A glutamine on a helix of RuvC, the bacterial enzyme that cuts Holliday junctions, sits among the aromatic rings of our starting nanobody. Around it, the target offers hydrophobic side chains, exposed backbone and some positive charge.

The RuvC target: MIILGIDPGSRTTGYGLVSVQGKNIEHVDNGSISPSHTSLPQRLQYIYDALTKLIQEYRPDVMALEEIFVAHNVRSAMVLGHARGVAMLCAVNARLILEEYSAREVKQAVVGFGTASKLQIQQMTKSLLKLPEIAAVDAADALAVALCHGQSQHLKERIKKAGGA

The starting nanobody: QVQLQESGGGLVQPGGSLRLSCAASGSISDGDIMGWYRQAPGKQREPVAISAADGLALYAEPVKGRFTISRDNAQNKVYLQMNSLKPEDTAVYYCWLYEFFEFQRSWGQGTQVTVSS

Predicted starting complex, target first:
Amino acid sequence: MIILGIDPGSRTTGYGLVSVQGKNIEHVDNGSISPSHTSLPQRLQYIYDALTKLIQEYRPDVMALEEIFVAHNVRSAMVLGHARGVAMLCAVNARLILEEYSAREVKQAVVGFGTASKLQIQQMTKSLLKLPEIAAVDAADALAVALCHGQSQHLKERIKKAGGA
Amino acid sequence: QVQLQESGGGLVQPGGSLRLSCAASGSISDGDIMGWYRQAPGKQREPVAISAADGLALYAEPVKGRFTISRDNAQNKVYLQMNSLKPEDTAVYYCWLYEFFEFQRSWGQGTQVTVSS
């Protein structure tokens, strides 16, 4: 199973691709989508086109997204929502399974507790995927949400199997 | 199911040292985290230190520079060297295992550490 994790952002959208088969996790790819356009609609089109090409190349089974947290600024949350909506549209158009995870769920999955710092998540993501270096921030966050989905799916399969026995 | 057994707790004076040990009874994979939590009276259980299989060690801020976690992957053991102990380090210390693919946390029974004059 190939999982595409997305860390949406108005200036930079991070992506991470992992392959999960049984208990085997492999890094496939990661990177950033950084449009240079001044207008938001053109930046959103750029993100859409780039994600569509990425999906066509890697043919993931699932897109995994982190849920939006509204912090201190409603305007910042709205701009983030636009980039997130584009990613969701890409998934729907490609008929991907779309799953969402809270920041707490991602932290619990990757490090094992929900109060982990951002740096702790990034360091553990490097460790789990056996990367030579910590990926760029947005890409590392995208890889973390992909790992979270890989664990959640494996847990669902284990529960189904135990319940069926 | 993995079982965890702690040892090394006790009574120590401020500024003293203790070494905690924990053994896991089952197989531990590369994705699994071992570590230590503690619980002081009337408080919630809190993380102290964690160790990944590749040698990554992460610490809670109050213990940085004083505590050192180490891990023996061949023997499925984790250790916590506690130096410069303070009265506020008094707690029950729990060995902890997080199995990534199982989404399962396992706890030891706990070992009491008391720092007192």

That glutamine is target Q151, met by the nanobody's CDR3 loop, while CDR2 lies against the target helix bearing M124. Residues are numbered sequentially along each chain, not by an antibody scheme. Every structure and change in binding here is computed, not measured. Each variant mutates the working design, meaning the best nanobody so far, and is compared with it.

## Polarity in CDR2

What happens with D54->L/L56->Q?

Prediction: The variant ranks far lower. D54 hydrogen-bonds to target S127, and L56 rests against target Q123 and M124. Leucine cannot make that bond, and glutamine is a more polar neighbor for methionine. Either could matter, but the variant has no reliable docked structure to inspect.

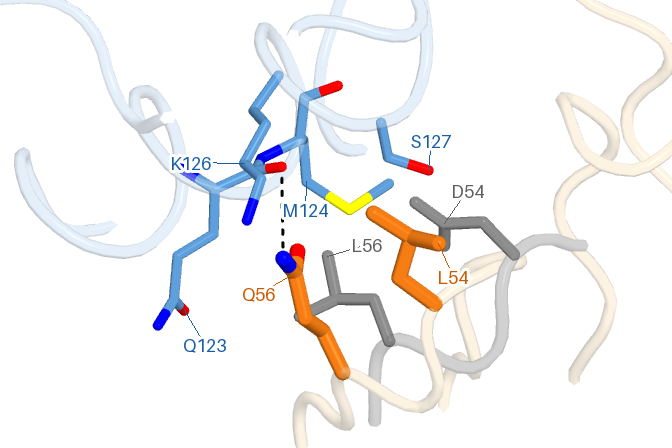
D54->L/L56->Q by target Q123, M124 and S127, with old side chains gray, new ones orange and target residues blue. Each close-up shows one of several predicted models, with close polar atoms joined by dashes; only those that persist from model to model count as bonds in the text.

## Along CDR3

How does F101->W/E102->I/R105->N fare?

Prediction: The modelled interaction gets stronger. W101 keeps the phenylalanine's contacts with target K23, I25 and H154 and adds V20, G150 and Q151. I102 gives up salt bridges to target K23 and R158, merely leaning on the latter, and N105 loses a hydrogen bond to the target's G112 backbone. The larger ring may outweigh these losses, though no mutation is tested alone. All three join the working design.

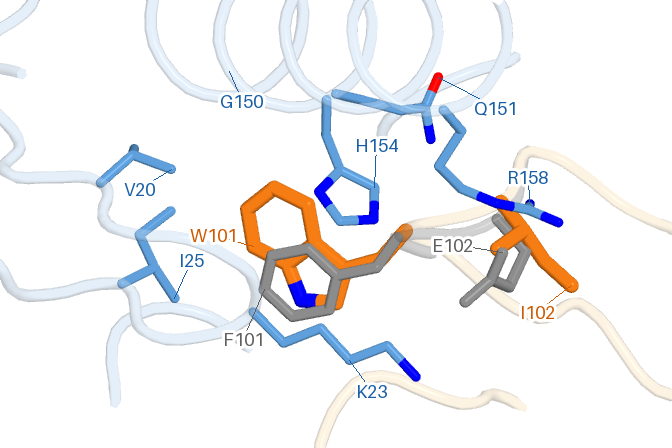
F101->W/E102->I near target V20, K23, I25, H154 and R158.

## Valine and threonine

What does Y98->V/W101->T do?

Prediction: This is a much poorer predicted binder, with no trustworthy placement on the target. In the working design, Y98 hydrogen-bonds to target Q151 and the backbone of Q108 and A109, while W101 covers the patch around target I25. Short, branched side chains probably cannot span either site.

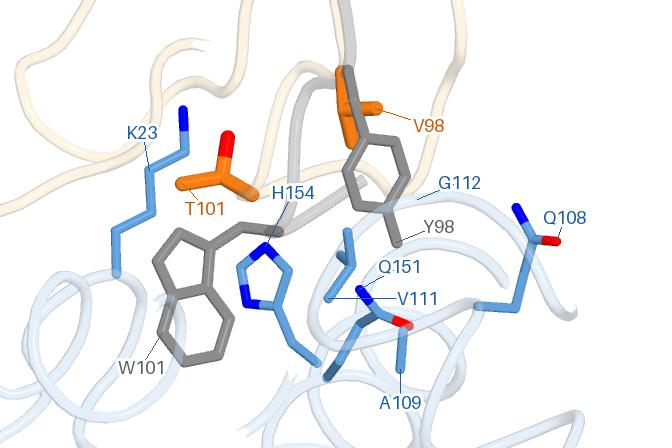
Y98->V/W101->T, laid onto the working design's pose, near target K23, A109, Q151 and H154.

## Isoleucine at 100

What follows from F100->I alone?

Prediction: Predicted affinity decreases sharply. F100 nestles among target A109, L128, L147 and Q151, with a backbone hydrogen bond to Q151. Isoleucine touches only L128 and Q151 and loses the bond. Nearby, Y98 loses its bond to target A109, and W101 and F103 shed contacts too. Hydrophobicity alone seems insufficient: a broad ring may both fill this pocket and brace the loop.

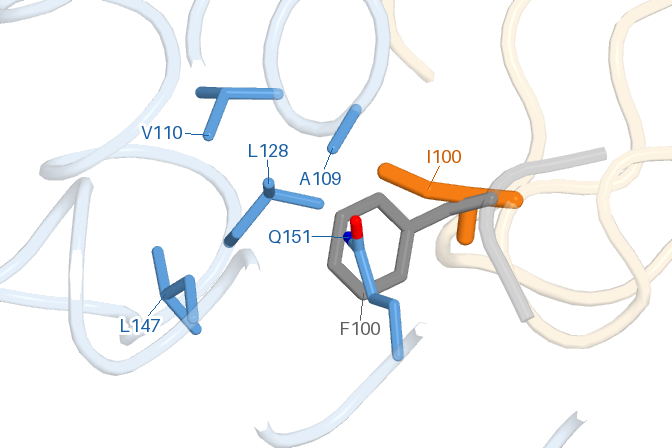
F100->I among target A109, L128, L147 and Q151.

## Charge at 102

How does I102->E, a return to the starting residue, compare?

Prediction: It ranks higher. Where isoleucine only rests on target R158, glutamate forms salt bridges with both K23 and R158, a natural match for this basic edge. The earlier triple mutant therefore probably gained despite its isoleucine. E102 is carried forward.

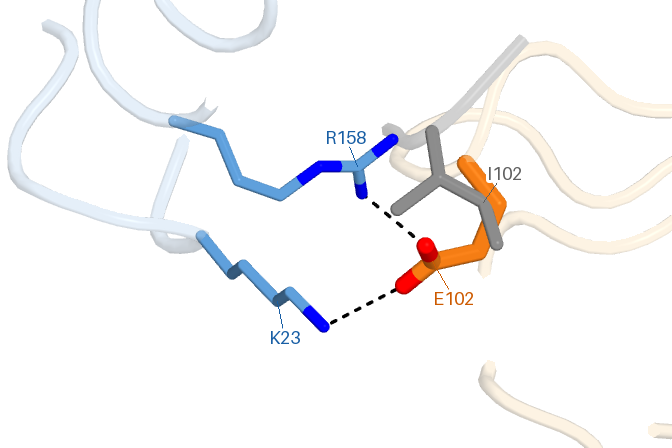
I102->E beside target K23 and R158.

## Positions 101 and 103

What is the effect of W101->Y/F103->I?

Prediction: The modelled interaction gets much weaker. Y101 retains a hydrogen bond to the target's K23 backbone and gains one to R158, but no longer lies against V20 or H154. I103 keeps target Q151 and L155 while losing Q108. Reduced coverage at both positions is a plausible cause, even though F100 picks up contacts.

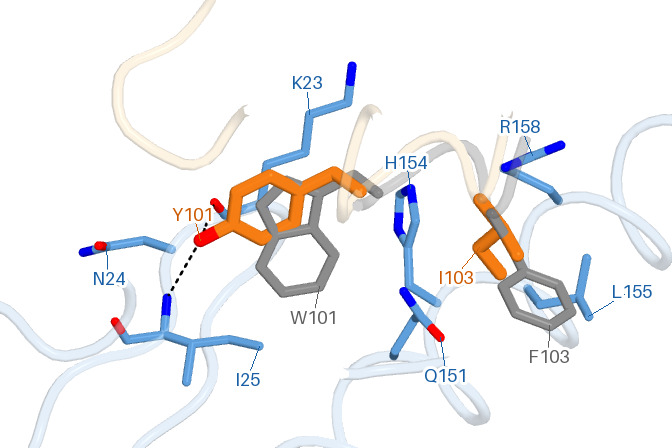
W101->Y/F103->I near target K23, I25, Q151, L155 and R158.

## A pair of tyrosines

And what about W101->Y/F103->Y?

Prediction: The variant ranks lower. Y101 touches target K23, N24 and I25 but misses V20, while Y103 keeps the phenylalanine's partners, target Q108, Q151 and L155. The drop is smaller than with I103, which suggests that a ring suits position 103. The remaining loss could come from either tyrosine.

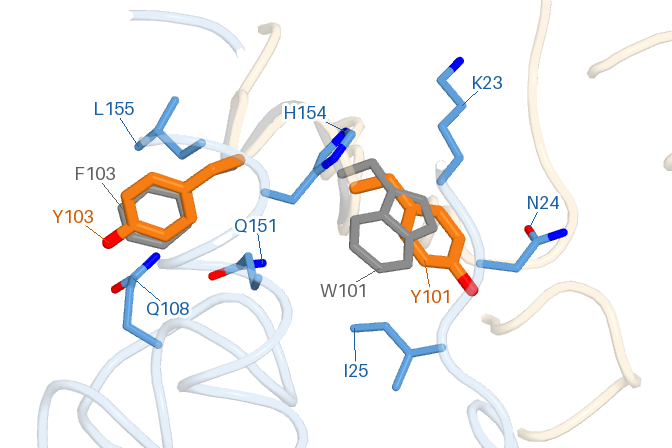
W101->Y/F103->Y near target N24, I25, Q108, Q151 and L155.

## Around target L128

What comes of G31->L/F100->W?

Prediction: Predicted affinity increases substantially. In CDR1, G31 only grazes target L128, whereas leucine packs against it. W100 contacts target L128, L147 and Q151 and adds a hydrogen bond to the A109 backbone. Tryptophan offers a wide hydrophobic face plus an NH donor, apparently a good fit for a greasy pocket edged by backbone. The credit cannot be split, and both mutations are kept.

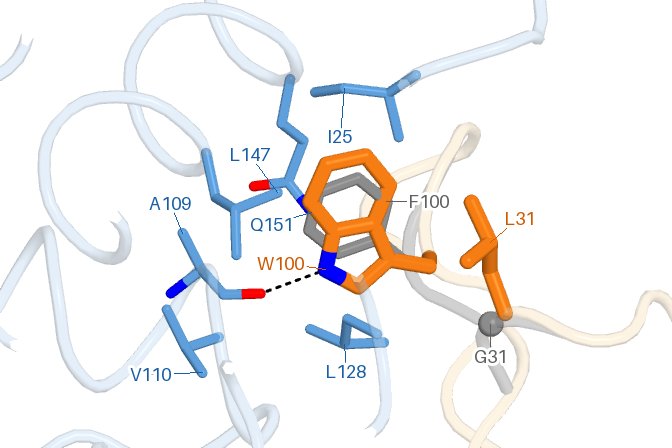
G31->L/F100->W by target A109, L128, L147 and Q151.

## The interface margin

Where does E99->H/N105->Q rank?

Prediction: It is a better predicted binder. Neither residue at 99 contacts the target consistently, and Q105, like N105, only brushes target Q108 and G112. W101 regains a contact with target V20 that the previous step had lost, but the mutated residues' own contacts do not explain the gain. Both enter the working design.

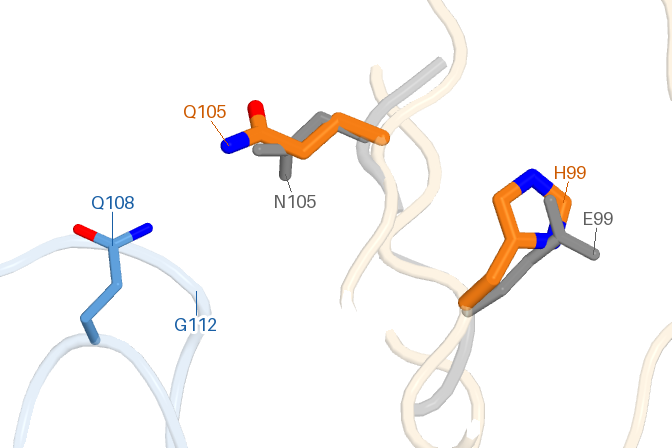
E99->H/N105->Q, shown with target Q108 and G112.

## Threonine and leucine

How does the interface take A52->T/F103->L?

Prediction: The variant ranks far lower. In CDR2, T52 keeps alanine's contact with target M124 and adds a hydrogen bond to S127. L103, like I103 before it, touches target Q151 and L155 but not Q108. That again points toward a ring at 103, although a cost from the bulkier threonine cannot be excluded.

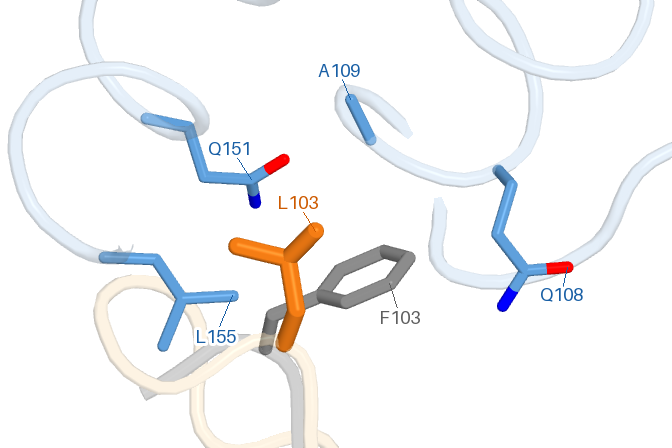
F103->L near target Q108, Q151 and L155.

## Like for like

What do we get from D30->E/W101->F?

Prediction: Predicted affinity is about the same, so the working design stays. E30 preserves CDR1's salt bridge to target K130. F101 keeps target K23 and I25 but trades V20, N24 and H154 for S152 and L155, with backbone hydrogen bonding to S152. Contacts shift elsewhere too. In this setting, tryptophan does not appear essential at 101.

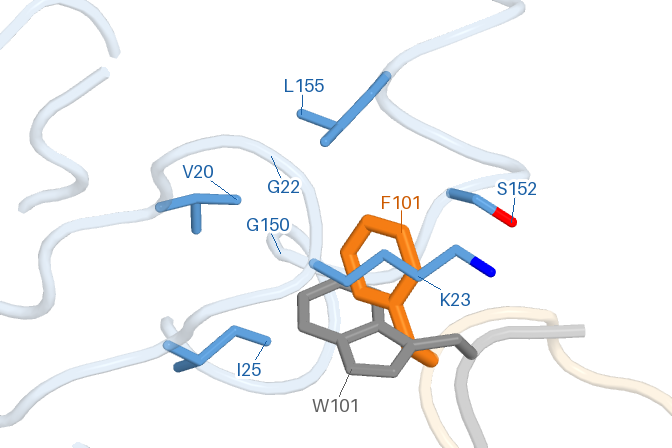
W101->F near target K23, I25, S152 and L155.

## Tyrosine in CDR1

What happens with L31->Y?

Prediction: The ranking is essentially unchanged. Tyrosine leaves target L128 for N24 and I25, hydrogen-bonding to both, while D30 loses its salt bridge to target K130. The gains and losses may simply cancel. L31 remains.

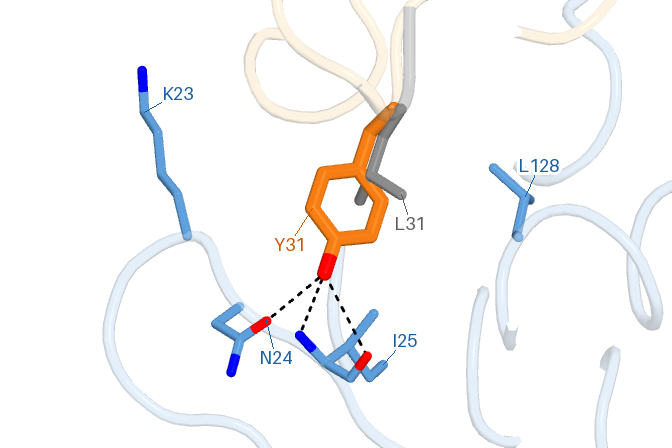
L31->Y near target N24, I25 and L128.

## Across CDR2 and CDR3

How does I50->M/L58->D/Y98->Q turn out?

Prediction: The modelled interaction weakens greatly. Q98 makes no lasting target contact, so the tyrosine's whole hydrogen-bond network disappears. M50 keeps target F113 but exchanges V111 and M124 for L119, and D58 also moves to L119 from Q120 and Q123. Losing Y98 is a likely contributor, but CDR2 is disturbed as well.

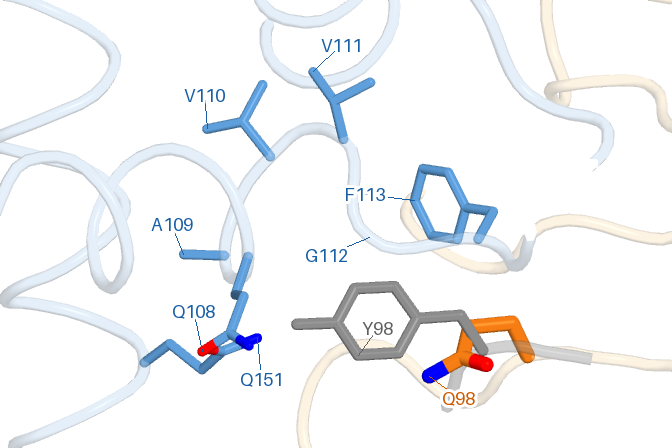
Y98->Q near target Q108, A109, V111, G112 and Q151.

## Positions 33 and 100

What is the result of I33->V/W100->F?

Prediction: This is a poorer predicted binder. In CDR1, the shorter V33 still reaches target M124 but not V111. F100 holds on to target Q151, yet lacks tryptophan's bond to A109 and its packing against L128 and L147. Both mutations probably leave hydrophobic surface less well covered.

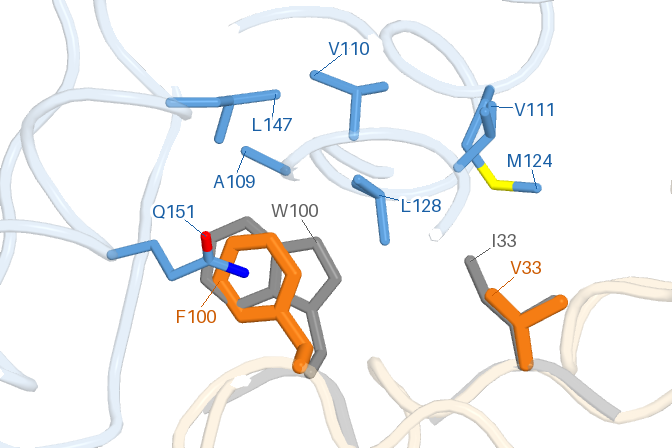
I33->V/W100->F among target A109, V111, M124, L128 and Q151.

## Around target M124

What does I33->P/L56->F bring?

Prediction: Predicted affinity falls steeply. Like valine, P33 keeps target M124 and loses V111, and proline may also constrain CDR1. F56 touches only target Q123, whereas leucine also covers M124 and S127. The bigger ring seems to fit this helix less closely, though either mutation could drive the loss.

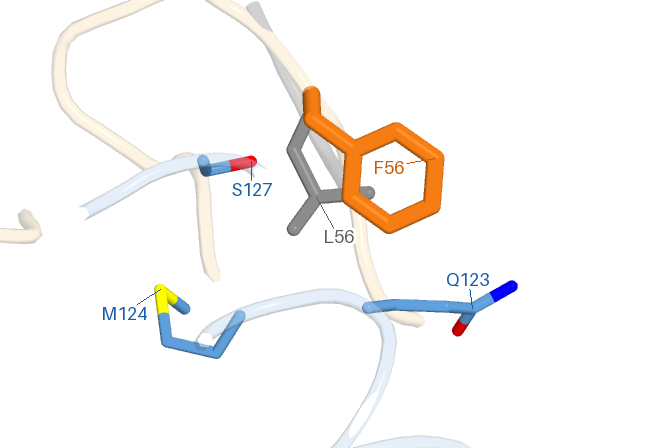
L56->F beside target Q123, M124 and S127.

## Histidine and asparagine

How does L58->H/W96->N compare?

Prediction: The variant ranks lower. H58 keeps leucine's contacts with target Q120 and Q123 and adds a hydrogen bond to Q123, though neighboring Y59 loses its backbone bond to Q120. At the base of CDR3, N96 gives up tryptophan's contact with target G112. Glycine leaves the backbone open to a flat ring, and losing that cover may outweigh the added polar contact.

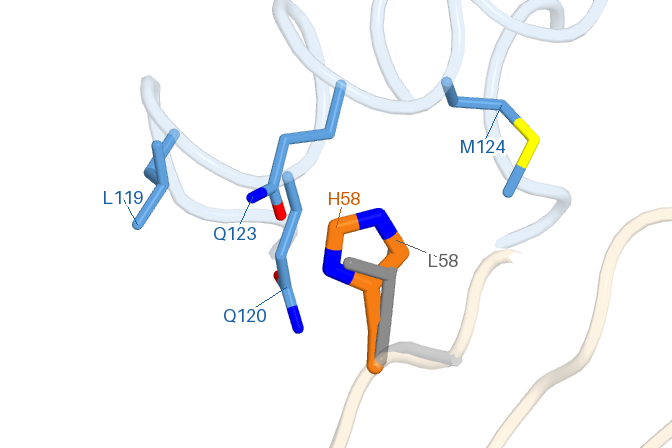
L58->H near target Q120 and Q123.

## Positions 98 and 100

What happens with Y98->K/W100->F?

Prediction: The modelled interaction is far weaker. K98 still hydrogen-bonds to the target's A109 backbone, but loses the bonds to Q108 and Q151 and the contact with V111. F100 again touches only target Q151, and F103 pulls away from Q108 and Q151. A flexible lysine seems unable to hold this cluster together as tyrosine does, though the smaller ring at 100 may share the blame.

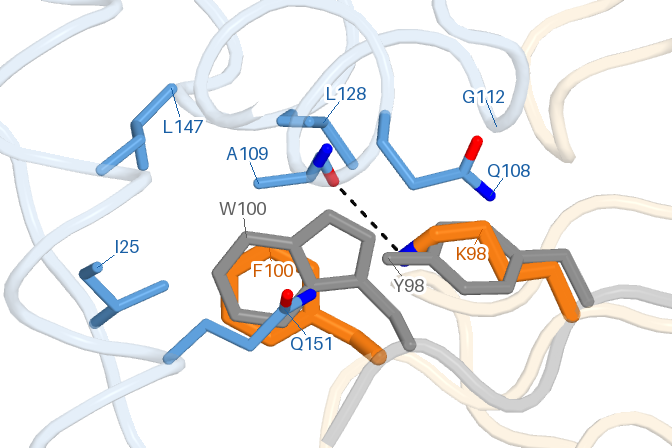
Y98->K/W100->F near target Q108, A109, L128, L147 and Q151.

## What this target wants

The best design overall carries G31->L/E99->H/F100->W/F101->W/R105->Q. It ranks far higher than the start, and its interface is predicted with confidence.

Its sequence: QVQLQESGGGLVQPGGSLRLSCAASGSISDLDIMGWYRQAPGKQREPVAISAADGLALYAEPVKGRFTISRDNAQNKVYLQMNSLKPEDTAVYYCWLYHWWEFQQSWGQGTQVTVSS

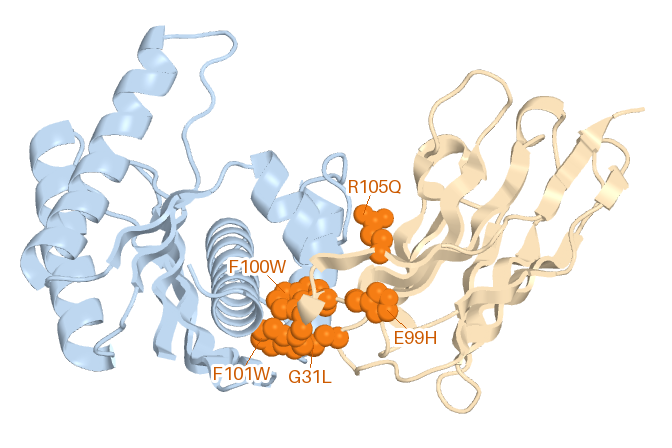
The whole final complex, with the target pale blue, the nanobody pale orange and side chains that differ from the start as orange spheres.

The predictions favor an aromatic CDR3 gathered around target Q151. They prefer tyrosine at 98, bonding to that glutamine and the nearby backbone, and a large ring at 100, with tryptophan in the best design, against target L128 and L147. Tryptophan or phenylalanine serves at 101 beside target I25, and phenylalanine at 103 spans target Q108 to L155. Position 102 favors glutamate over isoleucine, facing the target's basic edge at K23.

Beyond that core, the best predicted binder keeps an acid at 30 for target K130, leucine at 31 (tyrosine does about as well), D54 for target S127 and W96 over target G112. Its I33, I50, A52, L56 and L58 cover the surface around target V111, F113 and the M124 helix. Most of these preferences come from combined mutations, so they are less certain individually.

The predictions argue against replacing the CDR3 rings with small or flexible side chains, shortening I33, or giving up close packing for an extra hydrogen bond.